# Engineering a Minibinder Against a Putative Ester Cyclase

The target is a putative ester cyclase from Actinomycetes, possibly one domain of a larger protein. Its binding site consists mainly of a strand, the helix that follows it, and a nearby loop.

Target sequence: MDAETVVRSYLTAGDAGAECTLAELVAKDVVTHAPGRVTIAGREATIATWRAARGGLSQLSHRVMEMVTRGDTVAVRVEVSGLHTGTFLGVPPTGARVTVDQALFVRLEEGRIVEMWEIVDTAAGLQQLGALGPRQLSPGG

Starting 76-residue minibinder: NPSGGVTIERFRKRRELKSGGKTVKVLVTATLKREGDDATIAVDIEADGEFNAEQEDELQDIFAEVFTAALRRALQ

Co-folded model of the target and the binder:
């Protein structure tokens, strides 16, 4: 299976909650470099990210807009959309539909995903949820 | 640690997963490791048996809950 087909299958399986398929597409020790300088380590944590996303965003969709392959790396531009109907990363549901751009760099070995770099337009998402309000101080930690 | 050490926090959930006449006890742990500005989250499982499909689905809900707690902490 070619690298671009693996990446498309990964995004489709994640959106659909096809977790057995997700497990087959990623290496056991897969690593994702996620926003906030957070590394998601391992197959189990990777599947957990998808389930958490689907819990917060109904009709979750990762639509591939462009892909470029060089060697064992696939770069993909994705349009991510969903309905904010559950709590997502501590943000209570708003009912809004969000649509944001995402870029992924996906490295494969022997037909499996071994490493990913994830870049997400988080500011656009927060703006669409009304979380970027007027000049008010954010609640502090 | 202000001098660049490593910190580790664990988020755990213990459950008994019942399906048919079988019960499997499980402990799911998300481990958040910090080194300077970097954070790593891994998820591990300890169980006293094998899971059927219904138990695996419930297990993945537990994974998501525990992972989300670790992720929220990592982003603070």
């Amino acid at each position: 299976m070619d690298a671009e087909t693996v990446v498309r299958s990964y995004l489709t399986a994640g959106d659909a909650g096809a977790e057995c398929t997700l497990a087959e597409l990623v290496a056991k020790d897969v690593v994702t470099h996620a926003p906030g300088r957070v590394t998601i380590a391992g197959r189990e944590a990777t599947i957990a990210t998808w389930r958490a996303a689907r819990g917060g965003l109904s009709q979750l969709s990762h639509r591939v807009m462009e892909m470029v392959t060089r060697g064992d790396t696939v770069a993909v531009r994705v349009e991510v959309s969903g309905l904010h109907t559950g709590t997502f990363l501590g943000v209570p549901p708003t009912g809004a539909r969000v649509t944001v751009d995402q870029a992924l760099f996906v490295r494969l070995e022997e037909g499996r995903i071994v490493e990913m770099w994830e870049i997400v337009d988080t500011a656009a998402g927060l703006q669409q949820l009304g979380a970027l309000g007027p000049r008010q101080l954010s609640p502090g930690g | 640690n202000p001098s660049g050490g490593v910190t580790i926090e664990r988020f755990r959930k213990r459950r008994e997963l019942k399906s048919g006449g079988k019960t499997v006890k499980v402990l799911v742990t998300a481990t958040l490791k910090r080194e300077g500005d970097d954070a790593t989250i891994a998820v591990d499982i300890e169980a006293d048996g094998e899971f059927n499909a219904e138990q695996e689905d419930e297990l993945q809900d537990i994974f998501a809950e525990v992972f989300t707690a670790a992720l929220r902490r990592a982003l603070q």

The binder's third strand pairs with the target strand from Arg37 to Ala41, while its helix lies against the target helix from Glu44 to Ala52 and reaches target Leu89 and Gly90. Each round alters the parent, the best design so far. All structures and effects on binding are computational predictions, not measurements.

## Round 1: I41M

Binder Ile41 rests against target Val38 and forms backbone hydrogen bonds with target Thr39 and Ala41. The I41M substitution is predicted to reduce affinity greatly, and the parent stays. Methionine keeps these contacts and reaches target Ile40, but binder Ala64 loses target Ala52. A β-branched side chain probably supports this strand better than a long, flexible one.

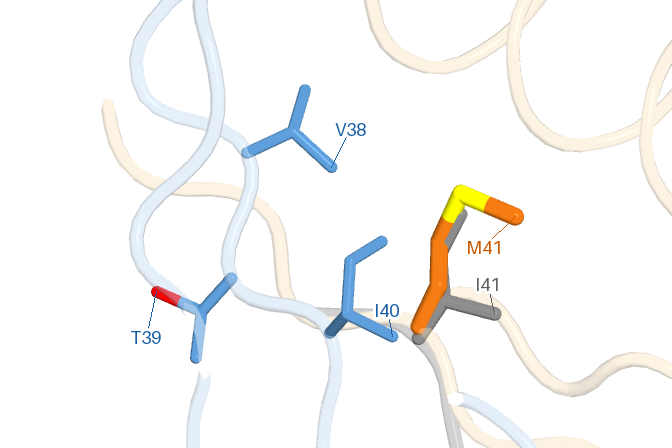
I41M beside target Val38, Thr39 and Ile40, with the old side chain gray, the new one orange and target residues blue. Here and below, any dashes link polar atoms that lie close in one sampled model; the text goes by what most predictions agree on, which may be fewer bonds.

## Round 2: A39P

Binder Ala39 pairs its backbone with target Arg37 and Thr39 and touches target Val38. The modelled interaction between the target and the A39P variant suffers, so the change is dropped. Proline retains the other contacts but loses the bond to Arg37, plausibly because it has no amide hydrogen to donate.

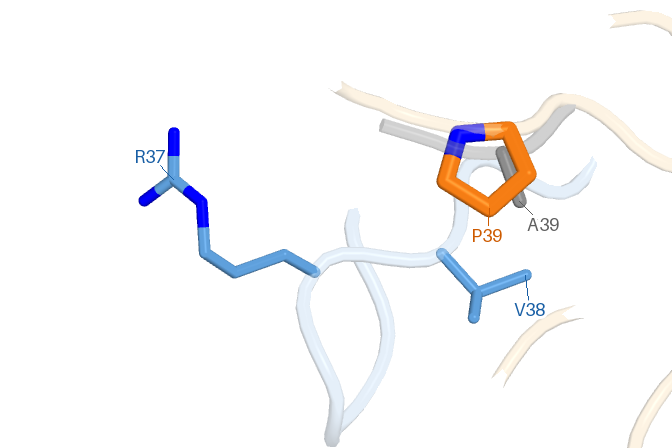
A39P with target Arg37 and Val38.

## Round 3: D37E+A42S

Binder Asp37, in a loop, grazes target Arg37, while binder Ala42, in the strand, grazes target Ala41 and Ala45. Under D37E+A42S, predicted binding is better, and this variant becomes the parent. Both positions keep their faint contacts, and Glu37 also brushes target Gly36. These contacts do not explain the gain, and neither change can be credited alone.

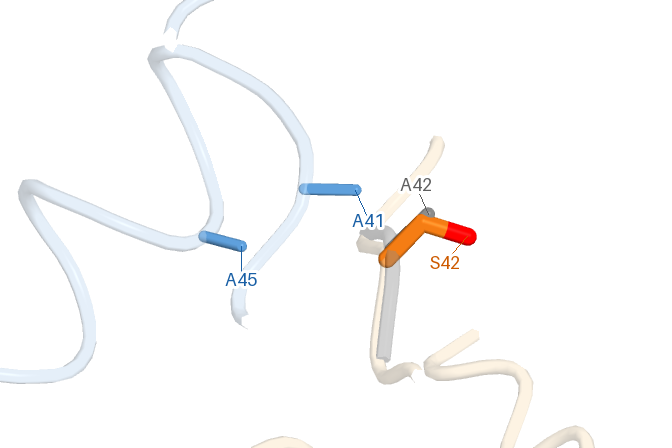
A42S with target Ala41 and Ala45.

## Round 4: A64L

Ala64, in the binder helix, sits against target Arg51 and Ala52. The computed effect of A64L on binding is detrimental, and alanine stays. Leucine holds only Ala52, binder Asp57 loses its salt bridge to target Arg51, and binder Arg72 leaves target Leu89. The extra bulk may wedge the helices apart.

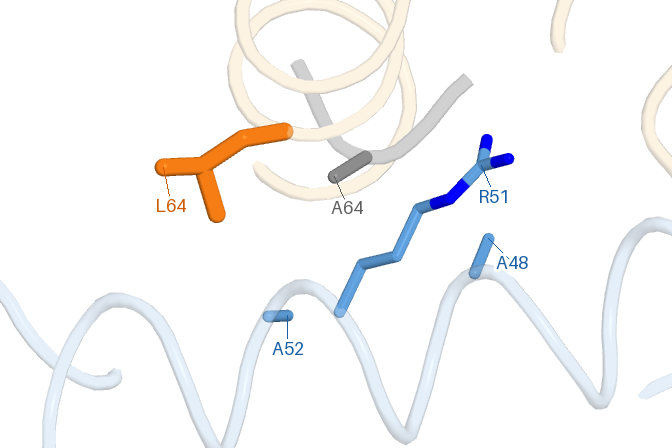
A64L with target Ala48, Arg51 and Ala52.

## Round 5: E37D+D38E

Binder Glu37 lightly touches target Gly36 and Arg37, and binder Asp38 forms a salt bridge with that arginine. With E37D+D38E, the binder is predicted to rank alongside the parent, which is retained. Asp37 takes over the salt bridge, while Glu38 makes little contact. An acid at either position can apparently serve the arginine.

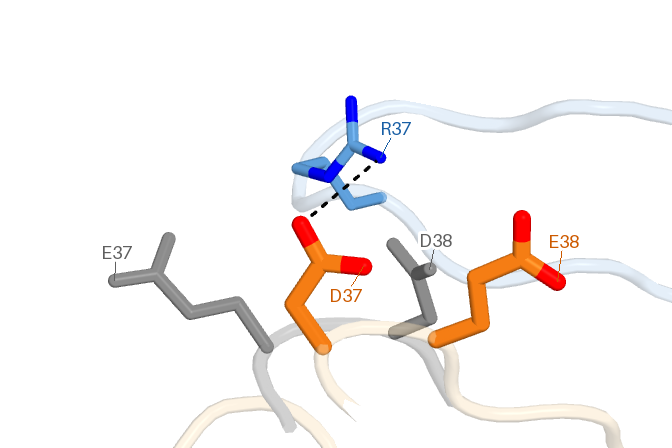
E37D+D38E with target Arg37.

## Round 6: A64F+F67L

Binder Ala64 meets target Arg51 and Ala52. One turn along, Phe67 nestles against target Ile40, Ala48 and Thr49. Predicted binding of the A64F+F67L variant is far weaker than that of the parent, and both changes are discarded.

Phe64 keeps the alanine's partners, but Leu67 no longer reaches target Ile40, and binder Gln60 loses target Glu19. Crowding at 64, an underfilled space at 67, or both could be responsible.

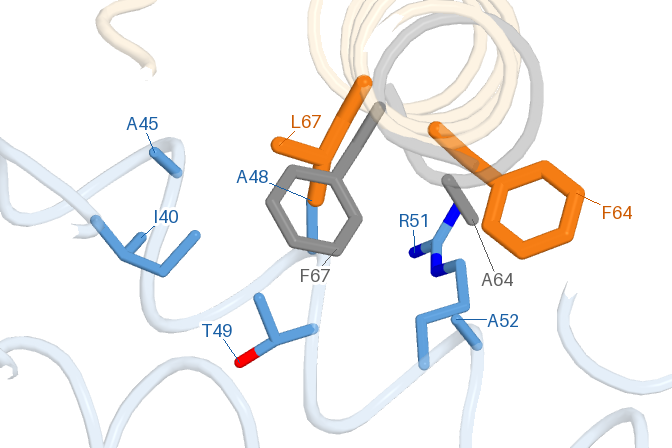
A64F+F67L with target Ile40, Ala48, Thr49, Arg51 and Ala52.

## Round 7: T68L+R72I

In the binder helix, Thr68 skims target Ala52, and Arg72 leans on target Leu89 and Gly90. The T68L+R72I pair is about neutral for predicted affinity and is not kept. Both new side chains contact Leu89, and binder Phe67 gains target Ala45, but the Gly90 contact disappears. The added hydrophobic packing may only offset what is lost.

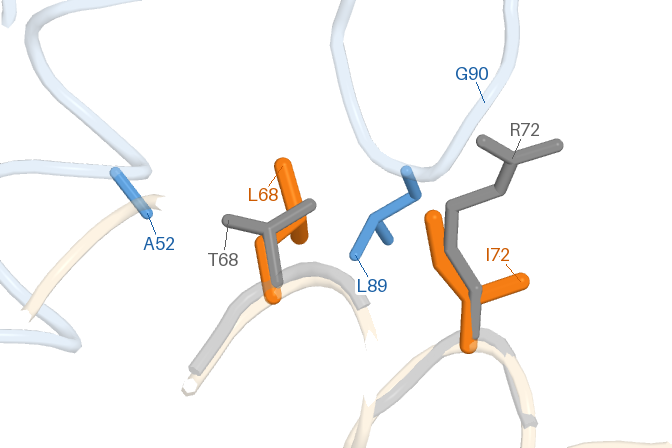
T68L+R72I with target Ala52, Leu89 and Gly90.

## Round 8: F63H

Phe63, in the binder helix, lies against target Glu44. The modelled interaction with the F63H variant is essentially unaffected, so the parent stands. Histidine hydrogen-bonds to target Arg51 and the Glu44 backbone, and touches target Ile47, Ala48 and Arg51. The cost of burying a polar ring may cancel the value of these contacts.

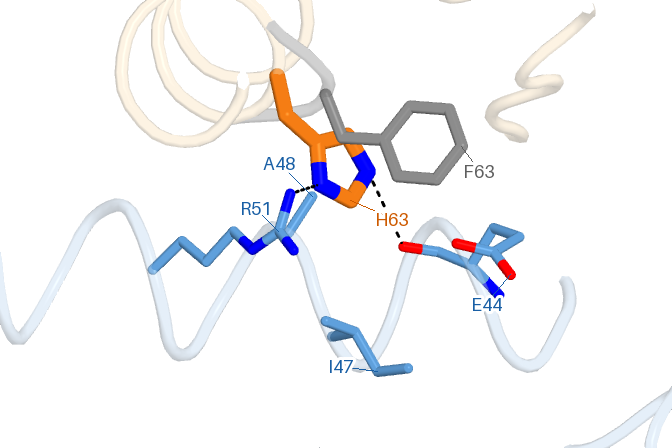
F63H with target Glu44, Ile47, Ala48 and Arg51.

## Round 9: R72E

Binder Arg72 rests on the target loop at Leu89 and Gly90. Under R72E, binding is predicted to be better, and the change joins the parent. Glutamate exchanges that packing for a hydrogen bond to the Gly90 backbone. A carboxylate can accept a bond from a backbone amide, which may suit this loop better than side-chain packing does.

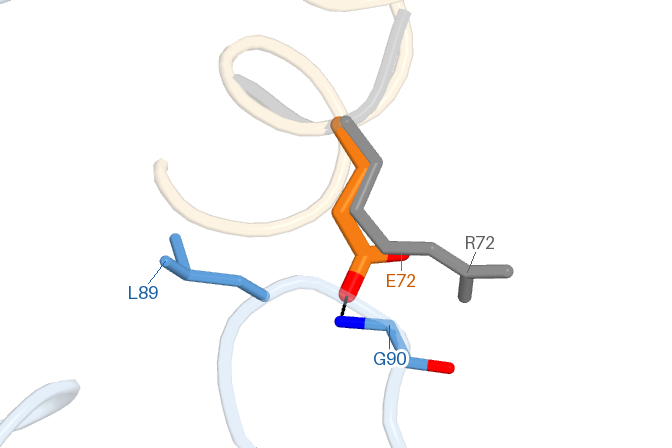
R72E with target Leu89 and Gly90.

## Round 10: A64L

In the parent now carrying Glu72, binder Ala64 still contacts target Arg51 and Ala52. The computed effect of A64L on binding is strongly detrimental, and the change is rejected. Leucine again keeps only Ala52. Binder Asp57 escapes the like charge of target Glu19, but loses both its salt bridge and its backbone hydrogen bond to target Arg51. Bulk here seems to disturb the network around that arginine.

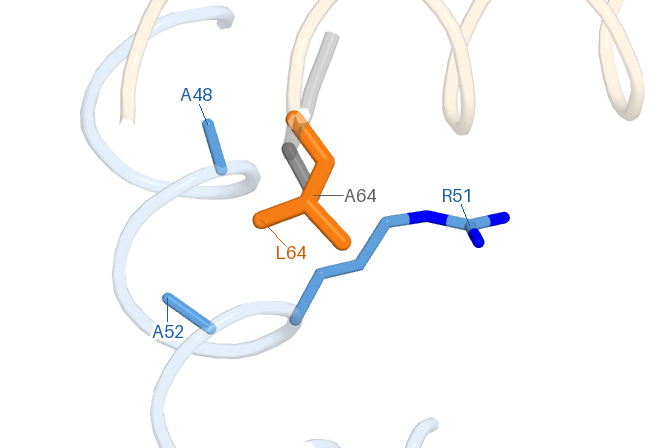
A64L with target Ala48, Arg51 and Ala52.

## Round 11: D61W

Asp61, in the binder helix, forms a salt bridge with target Arg51. With D61W, the binder is expected to rank below the parent, so aspartate remains. Tryptophan lies against the arginine, and binder Asp57 is no longer close to target Glu19. Neither effect appears to repay the lost charge pair.

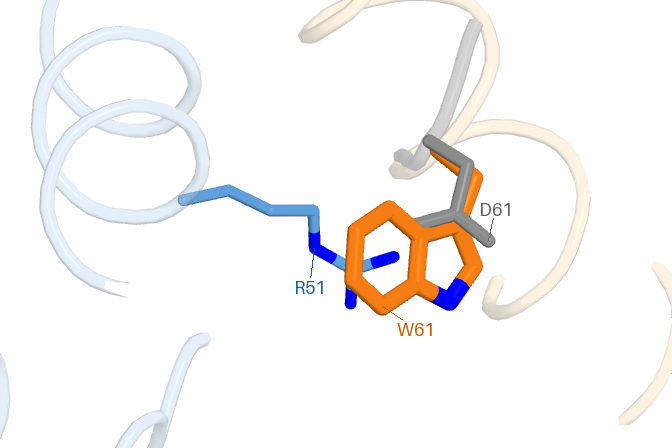
D61W with target Arg51.

## Round 12: T40Q+Q60E

Thr40 in the binder strand touches target Thr39, and Gln60 in the binder helix touches target Glu19 and Arg51. Modelled binding of the T40Q+Q60E variant is much weaker than that of the parent, which stays.

Gln40 adds contact with target Ala41. Glu60 keeps both partners and bonds through its backbone to Arg51, but places a negative charge beside Glu19. Repulsion is a plausible cause, although binder Asp57 no longer sits near Glu19 and the two changes are not tested separately.

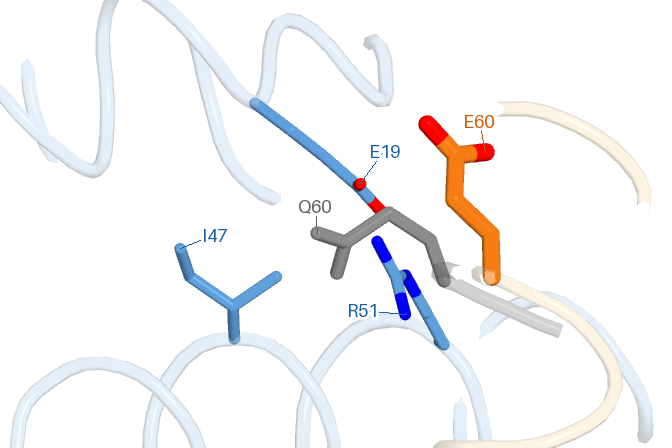
Q60E with target Glu19, Ile47 and Arg51.

## Round 13: A64L+E72V

Binder Ala64 adjoins target Arg51 and Ala52, while binder Glu72 bonds to the backbone of target Gly90. The A64L+E72V pair sharply reduces predicted affinity and is set aside.

Leu64 keeps both partners, but binder Asp57 loses its backbone bond to Arg51, and both it and binder Gln60 draw away from target Glu19. Val72 trades the hydrogen bond for contact with target Leu89. Given round 10, A64L could account for the decline, leaving valine's share uncertain.

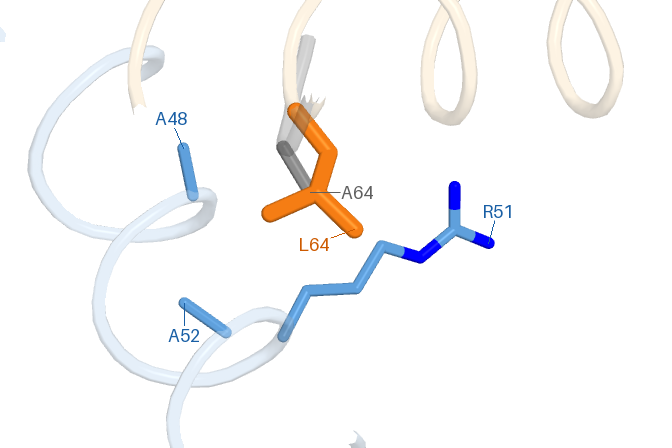
A64L with target Ala48, Arg51 and Ala52.

## Round 14: F63A

The ring of binder Phe63 contacts target Glu44. The predicted interaction with the F63A variant benefits, making it the new parent. Alanine only grazes target Ala48, but Ile45 in the binder strand now reaches Glu44. Since exchanging one ring for another was neutral, removing the ring may be what lets the strand settle against the target.

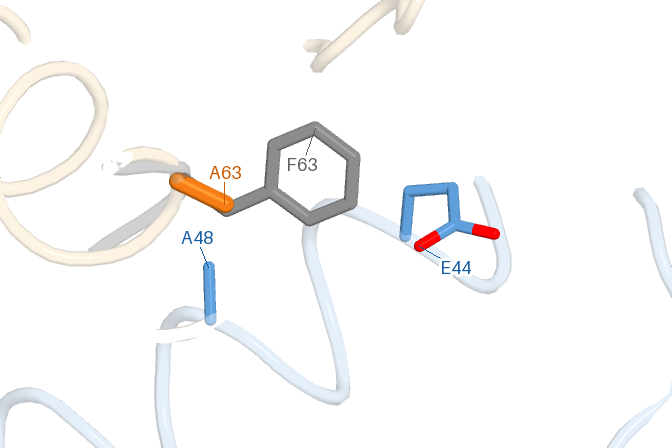
F63A with target Glu44 and Ala48.

## Round 15: V43P

Val43, in the binder strand, sits against target Glu44 and Ala45. Under V43P, computed binding is far worse, and valine is retained. Proline touches target Ala41 and Ala45 instead.

The binder helix also changes partners: Gln60 loses target Glu19, Phe67 exchanges target Thr49 for Ala45, and Leu71 and Glu72 gain target Leu89. Proline's constrained backbone probably distorts the strand and shifts the wider interface.

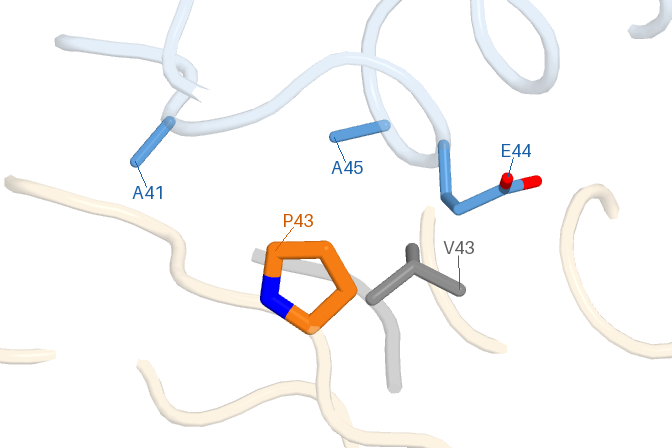
V43P with target Ala41, Glu44 and Ala45.

## Round 16: E37S+V43R

Binder Glu37 brushes target Gly36 and Arg37, and binder Val43 contacts target Glu44 and Ala45. The predicted effect of E37S+V43R on binding is severely detrimental, and neither change is kept.

Ser37 makes the same faint contacts. Arg43 keeps both partners and hydrogen-bonds to the Glu44 backbone, but binder Ile45 loses its contact with Glu44. Arginine may be too large here, though removing the acid at 37 could also contribute.

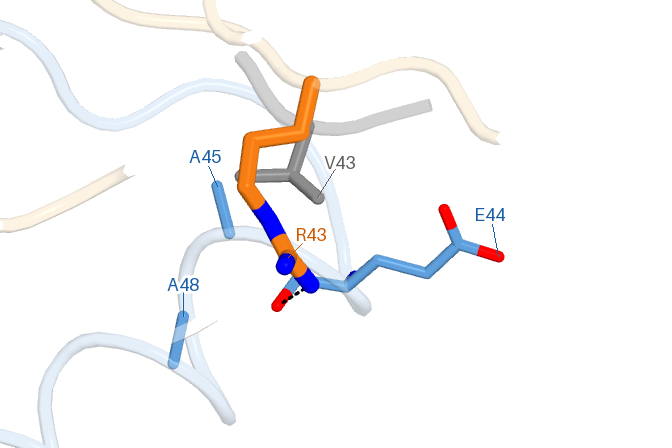
V43R with target Glu44, Ala45 and Ala48.

## Round 17: I41W

Binder Ile41 touches target Val38 and pairs with the backbone of target Thr39 and Ala41. Binding of the I41W variant is predicted to be far weaker than that of the parent, so isoleucine stays.

Tryptophan preserves the local contacts, and binder Gln60 gains target Ile47. However, binder Ala64 loses target Ala52, and binder Glu72 loses its bond to target Gly90. Like methionine, this longer side chain may displace the binder helix.

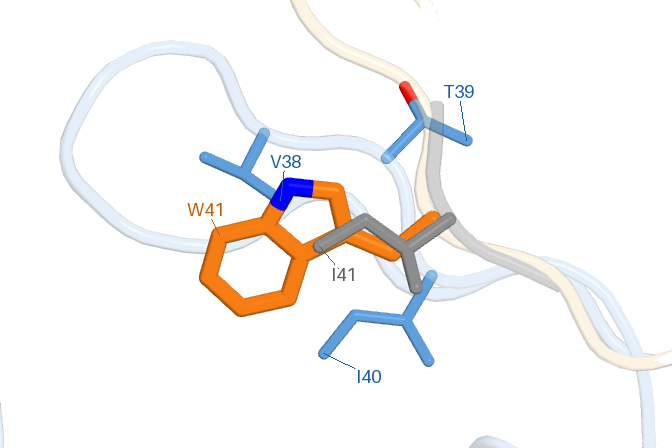
I41W with target Val38, Thr39 and Ile40.

## The resulting design

The best design is the round 14 variant, carrying D37E+A42S+F63A+R72E. It is predicted to bind far better than the start, and its interface is modelled with confidence.

Final sequence: NPSGGVTIERFRKRRELKSGGKTVKVLVTATLKREGEDATISVDIEADGEFNAEQEDELQDIAAEVFTAALERALQ

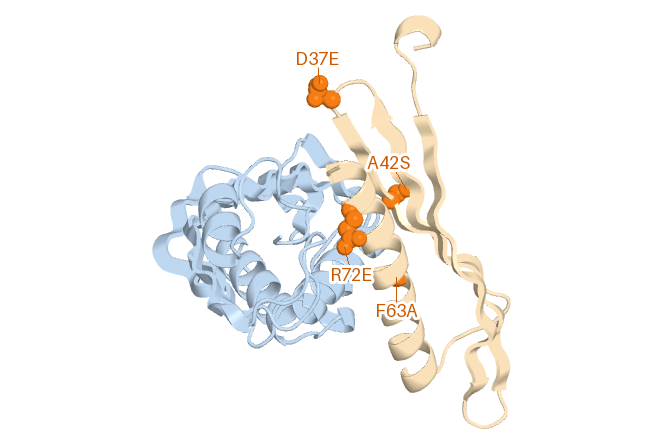
The final complex, with the target pale blue, the binder pale orange and side chains that differ from the start as orange spheres.

## What this target wants from a binder

Along the binder strand, the predictions favor intact backbone pairing through Ala39 and Ile41, compact β-branched side chains at 41 and 43, and an acid at 37 or 38 facing target Arg37. Glu37 and Ser42 are supported only as a pair.

Along the binder helix, they favor Asp57 and Asp61 around target Arg51, alanine at 63 and 64, and glutamate at 72 for the backbone of target Gly90. Aromatic Phe67 and neutral Gln60 appear worth keeping, though that evidence comes from paired changes.

The predictions disfavor proline at binder positions 39 and 43, larger side chains at 41 and 64, and tryptophan in place of the acid at 61. Arginine at 43 and an added acid beside target Glu19 are probably best avoided too.